Q: What is the target?

A: A LysR family transcriptional regulator from Pseudomonas aeruginosa, possibly just one domain. The site spans several helices and adjoining loops.

Q: The target sequence is: MKTLGFSDDFDLYISVALTGSFSETGRVFEMPASSVMRRINNLEEKLETRLINRSTKKLVLTETGALFLKHARKISENINQARNEIKEHTSSAVGINLANK

The starting nanobody, our first lead, is: QVQLQESGGGLVQPGGSLRLSCAASGRISSDYISSWFRQAPGKEREFVAVASGSGRDKFYADSVQGRFTVSRDDAKNTVYLQMNSLKPEDTAVYYCAIRQDVASLDEDRYWGQGTQVTVSS

The predicted pose of the binder on its target:
Amino acid sequence: MKTLGFSDDFDLYISVALTGSFSETGRVFEMPASSVMRRINNLEEKLETRLINRSTKKLVLTETGALFLKHARKISENINQARNEIKEHTSSAVGINLANK
Amino acid sequence: QVQLQESGGGLVQPGGSLRLSCAASGRISSDYISSWFRQAPGKEREFVAVASGSGRDKFYADSVQGRFTVSRDDAKNTVYLQMNSLKPEDTAVYYCAIRQDVASLDEDRYWGQGTQVTVSS
Repeated sequence: MKTLGFSDDFDLYISVALTGSFSETGRVFEMPASSVMRRINNLEEKLETRLINRSTKKLVLTETGALFLKHARKISENINQARNEIKEHTSSAVGINLANK
Repeated sequence: QVQLQESGGGLVQPGGSLRLSCAASGRISSDYISSWFRQAPGKEREFVAVASGSGRDKFYADSVQGRFTVSRDDAKNTVYLQMNSLKPEDTAVYYCAIRQDVASLDEDRYWGQGTQVTVSS
């Protein structure tokens, strides 16, 4: 399975886990709660496991959901770190370029 | 058992800034999750922001993205909401909430009493 289609799903999943709410996550990603739920369902299908238990009125992570969350957080952190490092380099390069012209 | 005490609300002009604080007392896990909500008169309480225990994972409602920032001081068990570029539509009672971890149920979420923020010229 290629990871390119996973990147938005990682942050979406982390948000659902932290908020405990499809609706609150929808506020974050500007989508309806039903769309959040559908993308989580698709993620579970791709992984062939249940990550979130929906049998109660509240969302609770499964054991595999907690494991996936651990990895999703590291991956998201690494992506953000890479983006920030590139932004710092571009800002420094712009400043250096202006000085060098 | 966790108790939350919010402070820092007040009256501010449009474009101004406020910093809300939420001091937590009692036993708190290292993995607690902090959230901010707000409720304007006659409206439902709405989500504003959430942050993981370390503060590394932060998410904001689209309406406040880029203007509000969450942070925390673990030494003081205090969570902050920095609100910049305030608008009249940000007027609401702001609530702090804490979950002990991602496995806890919603009924285990602790709530503060709220602090009024009024943005008006």

How should I read the results?

A: Every structure and outcome here is predicted, and none is measured. Numbering is sequential along each chain, and replacements are always in the binder.

Q: What does S52->Y in CDR2 do?

A: Computed binding goes down sharply. Serine sits against target L18, whereas the tyrosine mutant has no reliable docking. The ring is probably too bulky there.

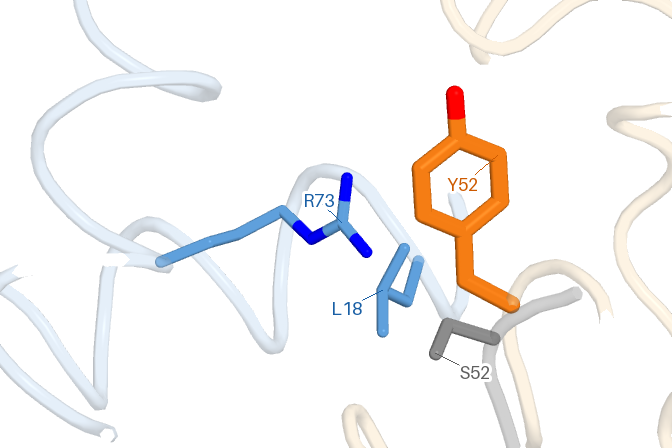
S52->Y near target L18 and R73, with the old side chain gray, the new one orange and target residues blue. Each close-up shows one of several predicted models, with close polar atoms joined by dashes; the text counts only contacts that most of the models share.

Q: And D106->Q in CDR3?

A: Computed binding goes up, making this the current lead. Aspartate touches target K58; glutamine keeps that contact and reaches target L59, hydrogen bonding to its backbone, which plausibly anchors CDR3. Binder E46 also gains a salt bridge to target R27.

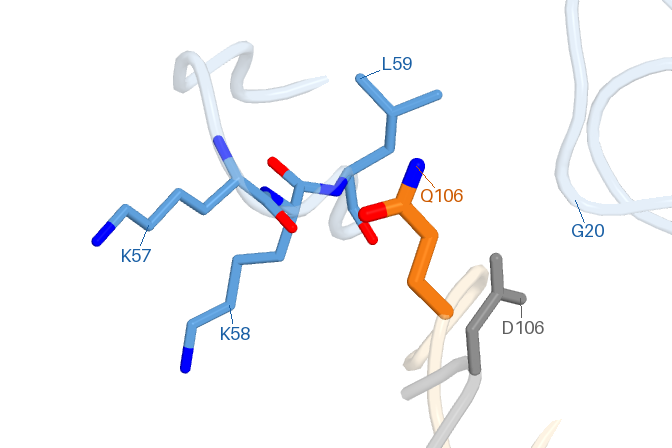
D106->Q with target K58 and L59.

Q: What about D57->N in CDR2?

A: It sends computed binding far down. Contact with target I14 survives, but a salt bridge to target R73 becomes a hydrogen bond. That arginine seems to favor a negative partner.

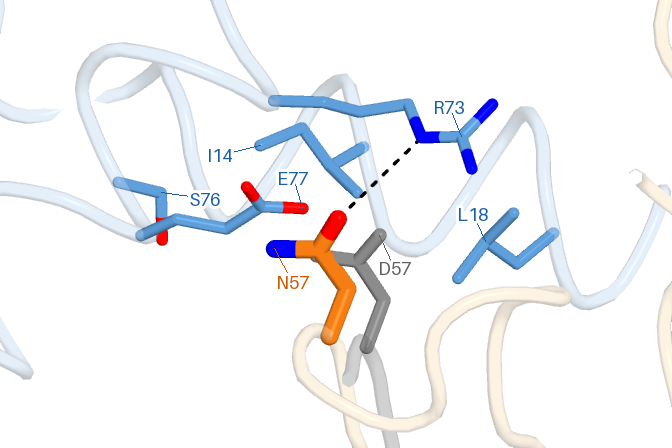
D57->N with target I14 and R73.

Q: How does S104->E in CDR3 fare?

A: Computed binding goes up, and this becomes the current lead. Serine grazes target L59, and glutamate only brushes L59 and V60. Binder A103 gains contact with target L61, while binder L105 loses target A17 and the E46 salt bridge disappears. These shifts do not clearly explain the gain.

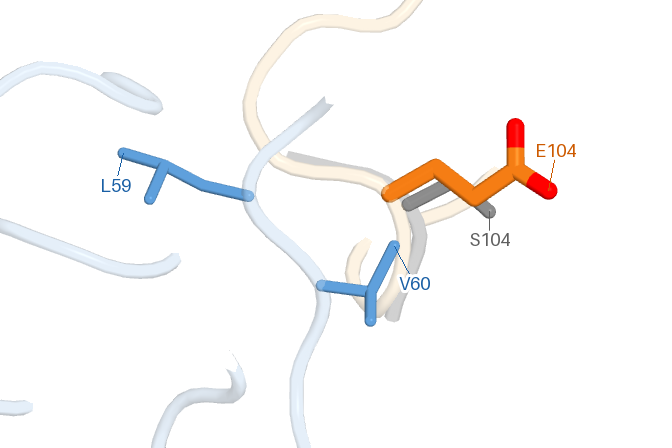
S104->E with target L59 and V60.

Q: What happens with R56->I in CDR2?

A: Computed binding holds about level, so the current lead stays. Isoleucine still rests against target E77 but lacks arginine's salt bridge to it, suggesting that this charge pair adds little.

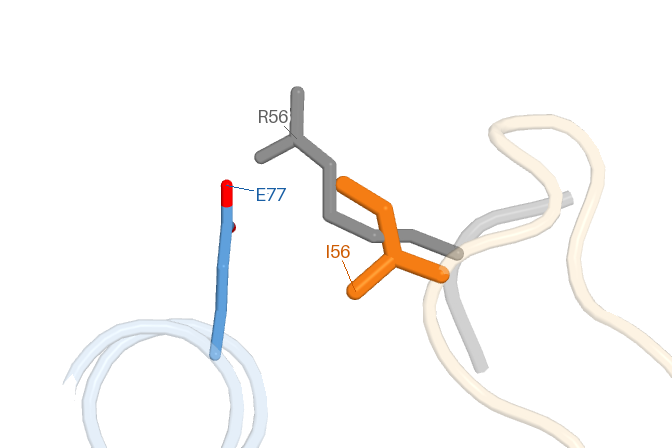
R56->I with target E77.

Q: And D57->N, now alongside E104?

A: Down goes computed binding, though less steeply than before. The salt bridge to target R73 again becomes a hydrogen bond. Binder D31 now pairs with R73, perhaps cushioning the loss.

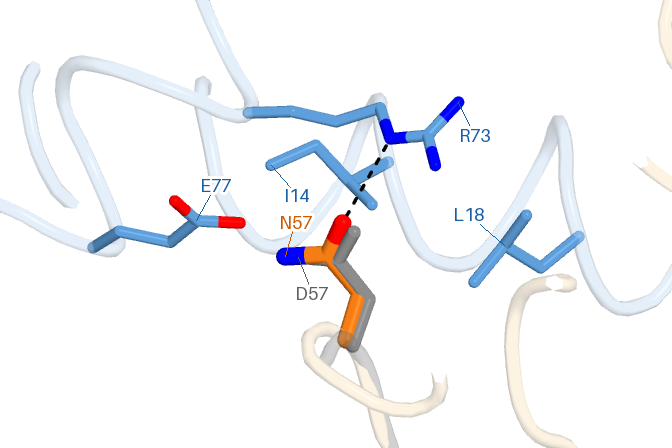
D57->N with target I14, L18 and R73.

Q: What about S52->D + R56->I + A103->E + Q106->D?

A: Together they bring computed binding up and become the current lead. Binder D52 keeps serine's contact with target L18 and takes over the R73 salt bridge from binder D57, which now hydrogen bonds to target S76. I56 touches target E77 without a charge pair.

In CDR3, E103 keeps alanine's backbone hydrogen bond to target L61 and also reaches target A66. The restored D106 retains glutamine's contacts with target L59 and adds a bond between their backbones. No single replacement can be credited, and R56->I alone makes little difference.

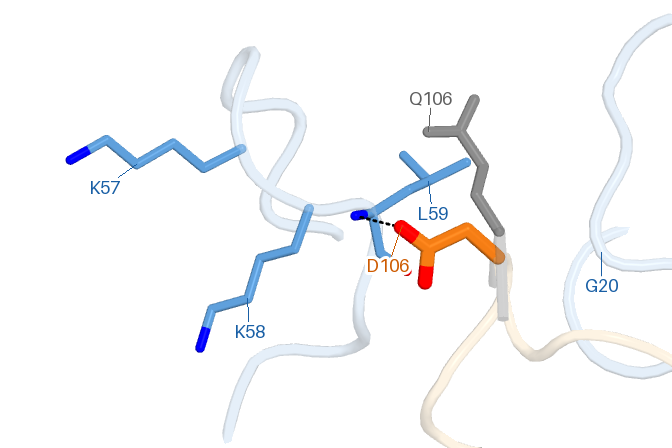
Q106->D with target G20, K58 and L59.

Q: What does R109->I in CDR3 do?

A: Computed binding goes down steeply. Arginine forms a salt bridge with target E24 and a hydrogen bond to the backbone of target T19. An isoleucine side chain can make neither, which may be why no convincing complex emerges.

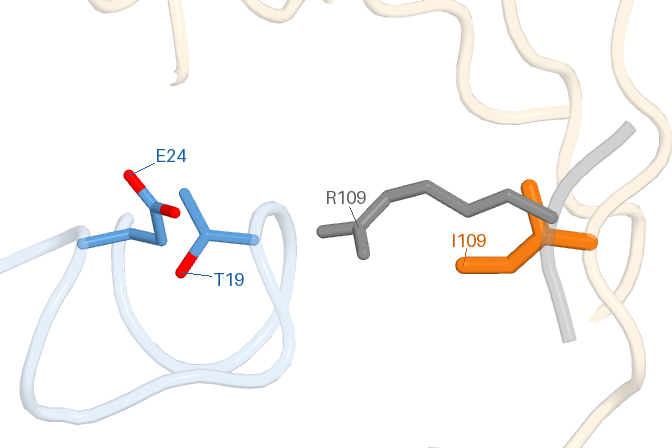
R109->I with target T19 and E24.

Q: And I33->N in CDR1?

A: Computed binding goes far down, with the binder's placement uncertain. Isoleucine lies against target L18, and polar asparagine is presumably a poor partner for that hydrocarbon surface.

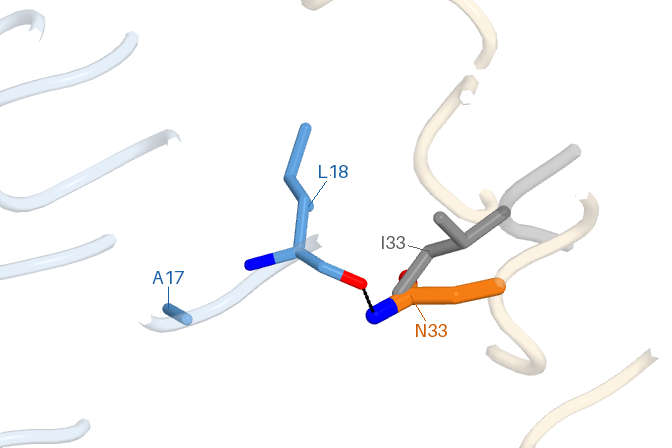
I33->N with target A17 and L18.

Q: How about F59->I in CDR2?

A: This takes computed binding well down, leaving no dependable pose. The phenyl ring covers target D11, I14, S15, L18, V28 and F29. Isoleucine is hydrophobic too, but probably cannot fill so broad a patch.

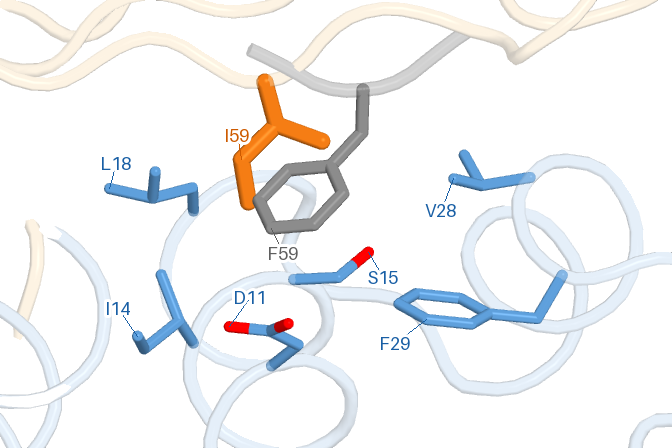
F59->I with target I14, L18, V28 and F29.

Q: What comes of R99->D in CDR3?

A: A large step down in computed binding, and no trustworthy docking. Arginine hydrogen bonds to the backbone of target A17 and L18, likely at their carbonyl oxygens. Aspartate is shorter and cannot donate those bonds.

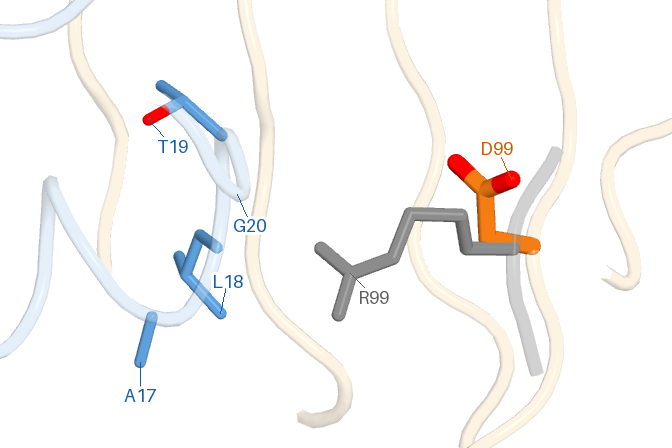
R99->D overlaid on the current lead's pose, near target A17 and L18.

Q: And I33->L + V50->T + F59->Y + R109->I?

A: Computed binding goes down heavily. The original residues meet target L18, T19, E24 and their surroundings, but the mutant finds no settled position. R109->I alone is similarly damaging, so the milder replacements cannot be judged.

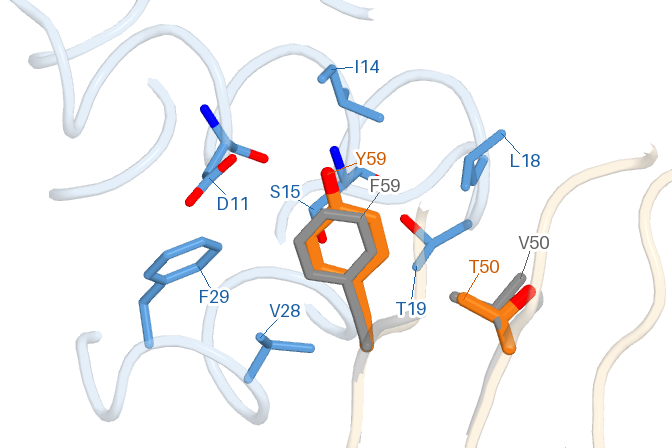
F59->Y and V50->T overlaid on the current lead's pose, near target L18, T19 and F29.

Q: What about I33->F + D57->F + E103->F + E104->F?

A: Computed binding ends up far down. F33 and F104 keep their predecessors' contacts with target L18 and V60. F57 spreads across target R73, S76 and E77 but loses the S76 hydrogen bond, and F103 extends to target T62 and E63.

Meanwhile, binder F37, F47 and F59 lose target E24, V28 and D11, respectively. The added bulk may unseat that face, though no one ring can be blamed.

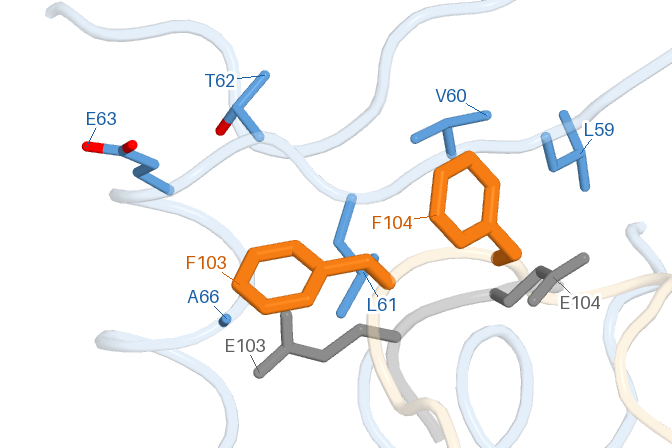
E103->F and E104->F with target V60, L61 and A66.

Q: What does L105->R in CDR3 do?

A: Computed binding goes down a long way. Leucine nestles among target G20, I52, L59 and L61, with a backbone hydrogen bond to L59. Arginine makes no lasting contact, and binder E103 loses its backbone bond to target L61. This largely hydrophobic pocket appears unsuited to a charge.

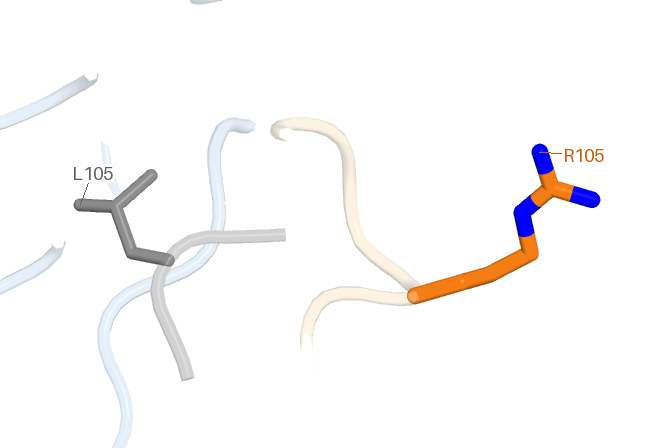
L105->R with the old binder overlaid on the new pose and no target residue close enough to draw.

Q: And D52->N + R99->G + L105->F + R109->S?

A: They drive computed binding far down, with no credible complex. The replacements remove the charges facing target R73 and E24, delete the side chain bonding to target A17 and L18, and put a ring in leucine's pocket. Their effects cannot be separated.

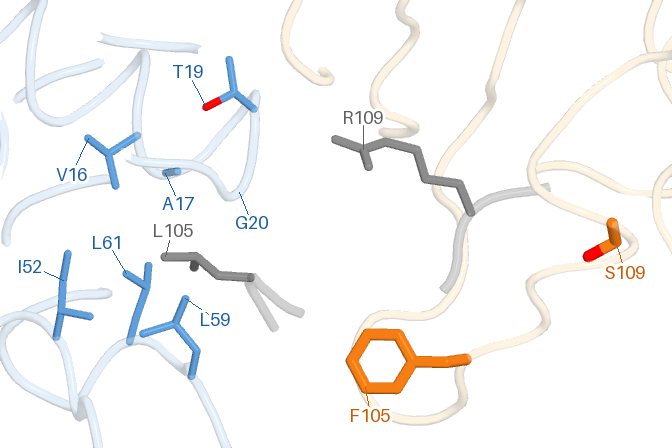
L105->F and R109->S overlaid on the current lead's pose, near target T19, I52, L59 and L61.

Q: How does D106->I fare?

A: Computed binding goes down markedly. Aspartate's hydrogen bonds to target L59 give way to a simple contact with target G20, and binder E103 loses its backbone bond to target L61. Both aspartate and glutamine can bond to L59, suggesting that a polar side chain helps hold CDR3 in place.

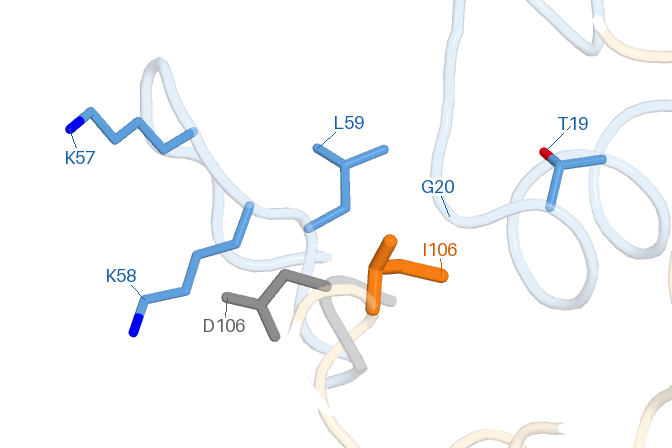
D106->I with target G20, K58 and L59.

Q: What about L105->K?

A: Computed binding is far down, and the docking is unreliable. Lysine has a hydrocarbon stem, but its charged tip probably suits the pocket by target I52, L59 and L61 poorly.

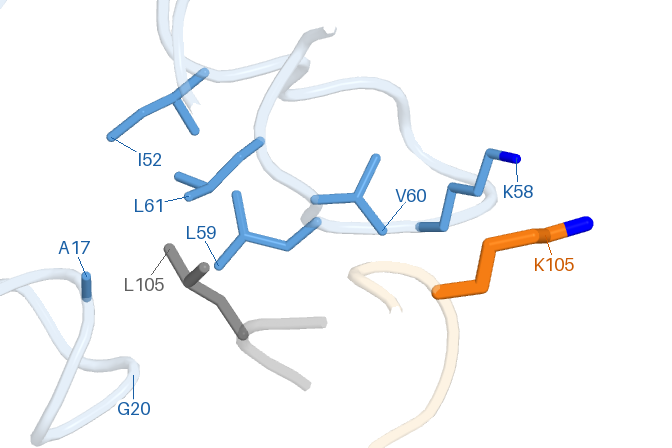
L105->K overlaid on the current lead's pose, near target I52, L59 and L61.

Q: And L105->Q?

A: Here too computed binding goes down sharply, without a well-defined pose. Glutamine is uncharged, so the pocket's apparent preference for leucine seems to extend beyond avoiding charge to avoiding polar groups.

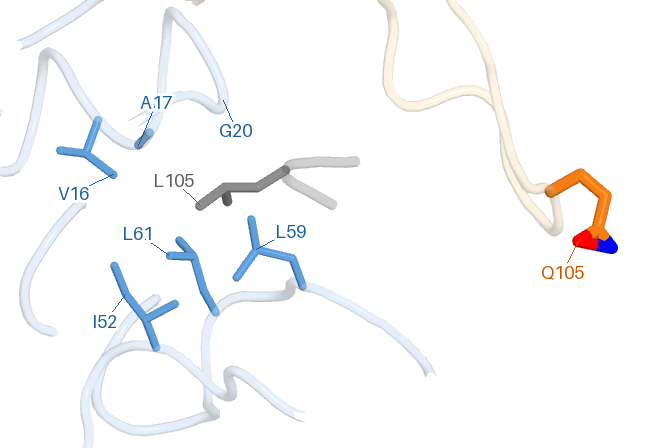
L105->Q overlaid on the current lead's pose, near target G20, I52, L59 and L61.

Q: Which design comes out best overall?

A: The one carrying S52->D + R56->I + A103->E + S104->E, with position 106 back at aspartate. Its computed binding is far above the start's, and its interface is confidently predicted.

Its sequence is: QVQLQESGGGLVQPGGSLRLSCAASGRISSDYISSWFRQAPGKEREFVAVADGSGIDKFYADSVQGRFTVSRDDAKNTVYLQMNSLKPEDTAVYYCAIRQDVEELDEDRYWGQGTQVTVSS

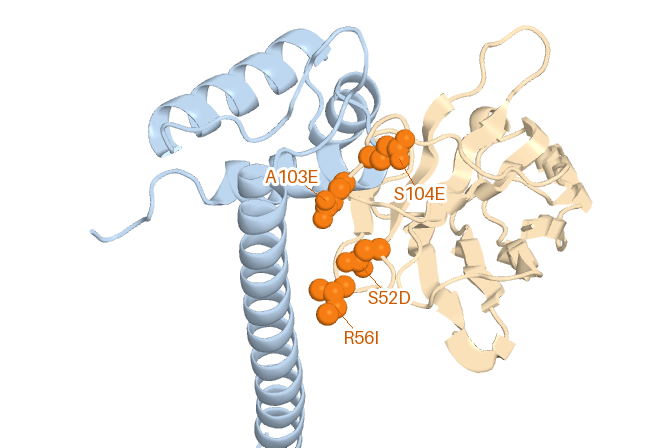
The final complex, with the target pale blue, the binder pale orange and side chains differing from the start as orange spheres.

Q: What does this target want from a binder?

A: The predictions favor hydrophobic side chains at the core: binder I33 against target L18, an aromatic F59 across the patch around target I14 and F29, and L105 in the pocket by target I52, L59 and L61.

Around these, they favor arginine at binder 99 for the backbone of target A17 and L18, and at 109 for target T19 and E24. They also favor aspartates at binder 52 and 57 near target R73, and a polar residue at 106 bonding to the backbone of target L59. Glutamate suits binder 104 for unclear reasons, while 56 accepts arginine or isoleucine.

They argue against a large ring at binder 52, polar groups at 33 or 105, a smaller side chain at 59, isoleucine at 106, losing the charges at 57, 99 or 109, and adding several aromatics at once.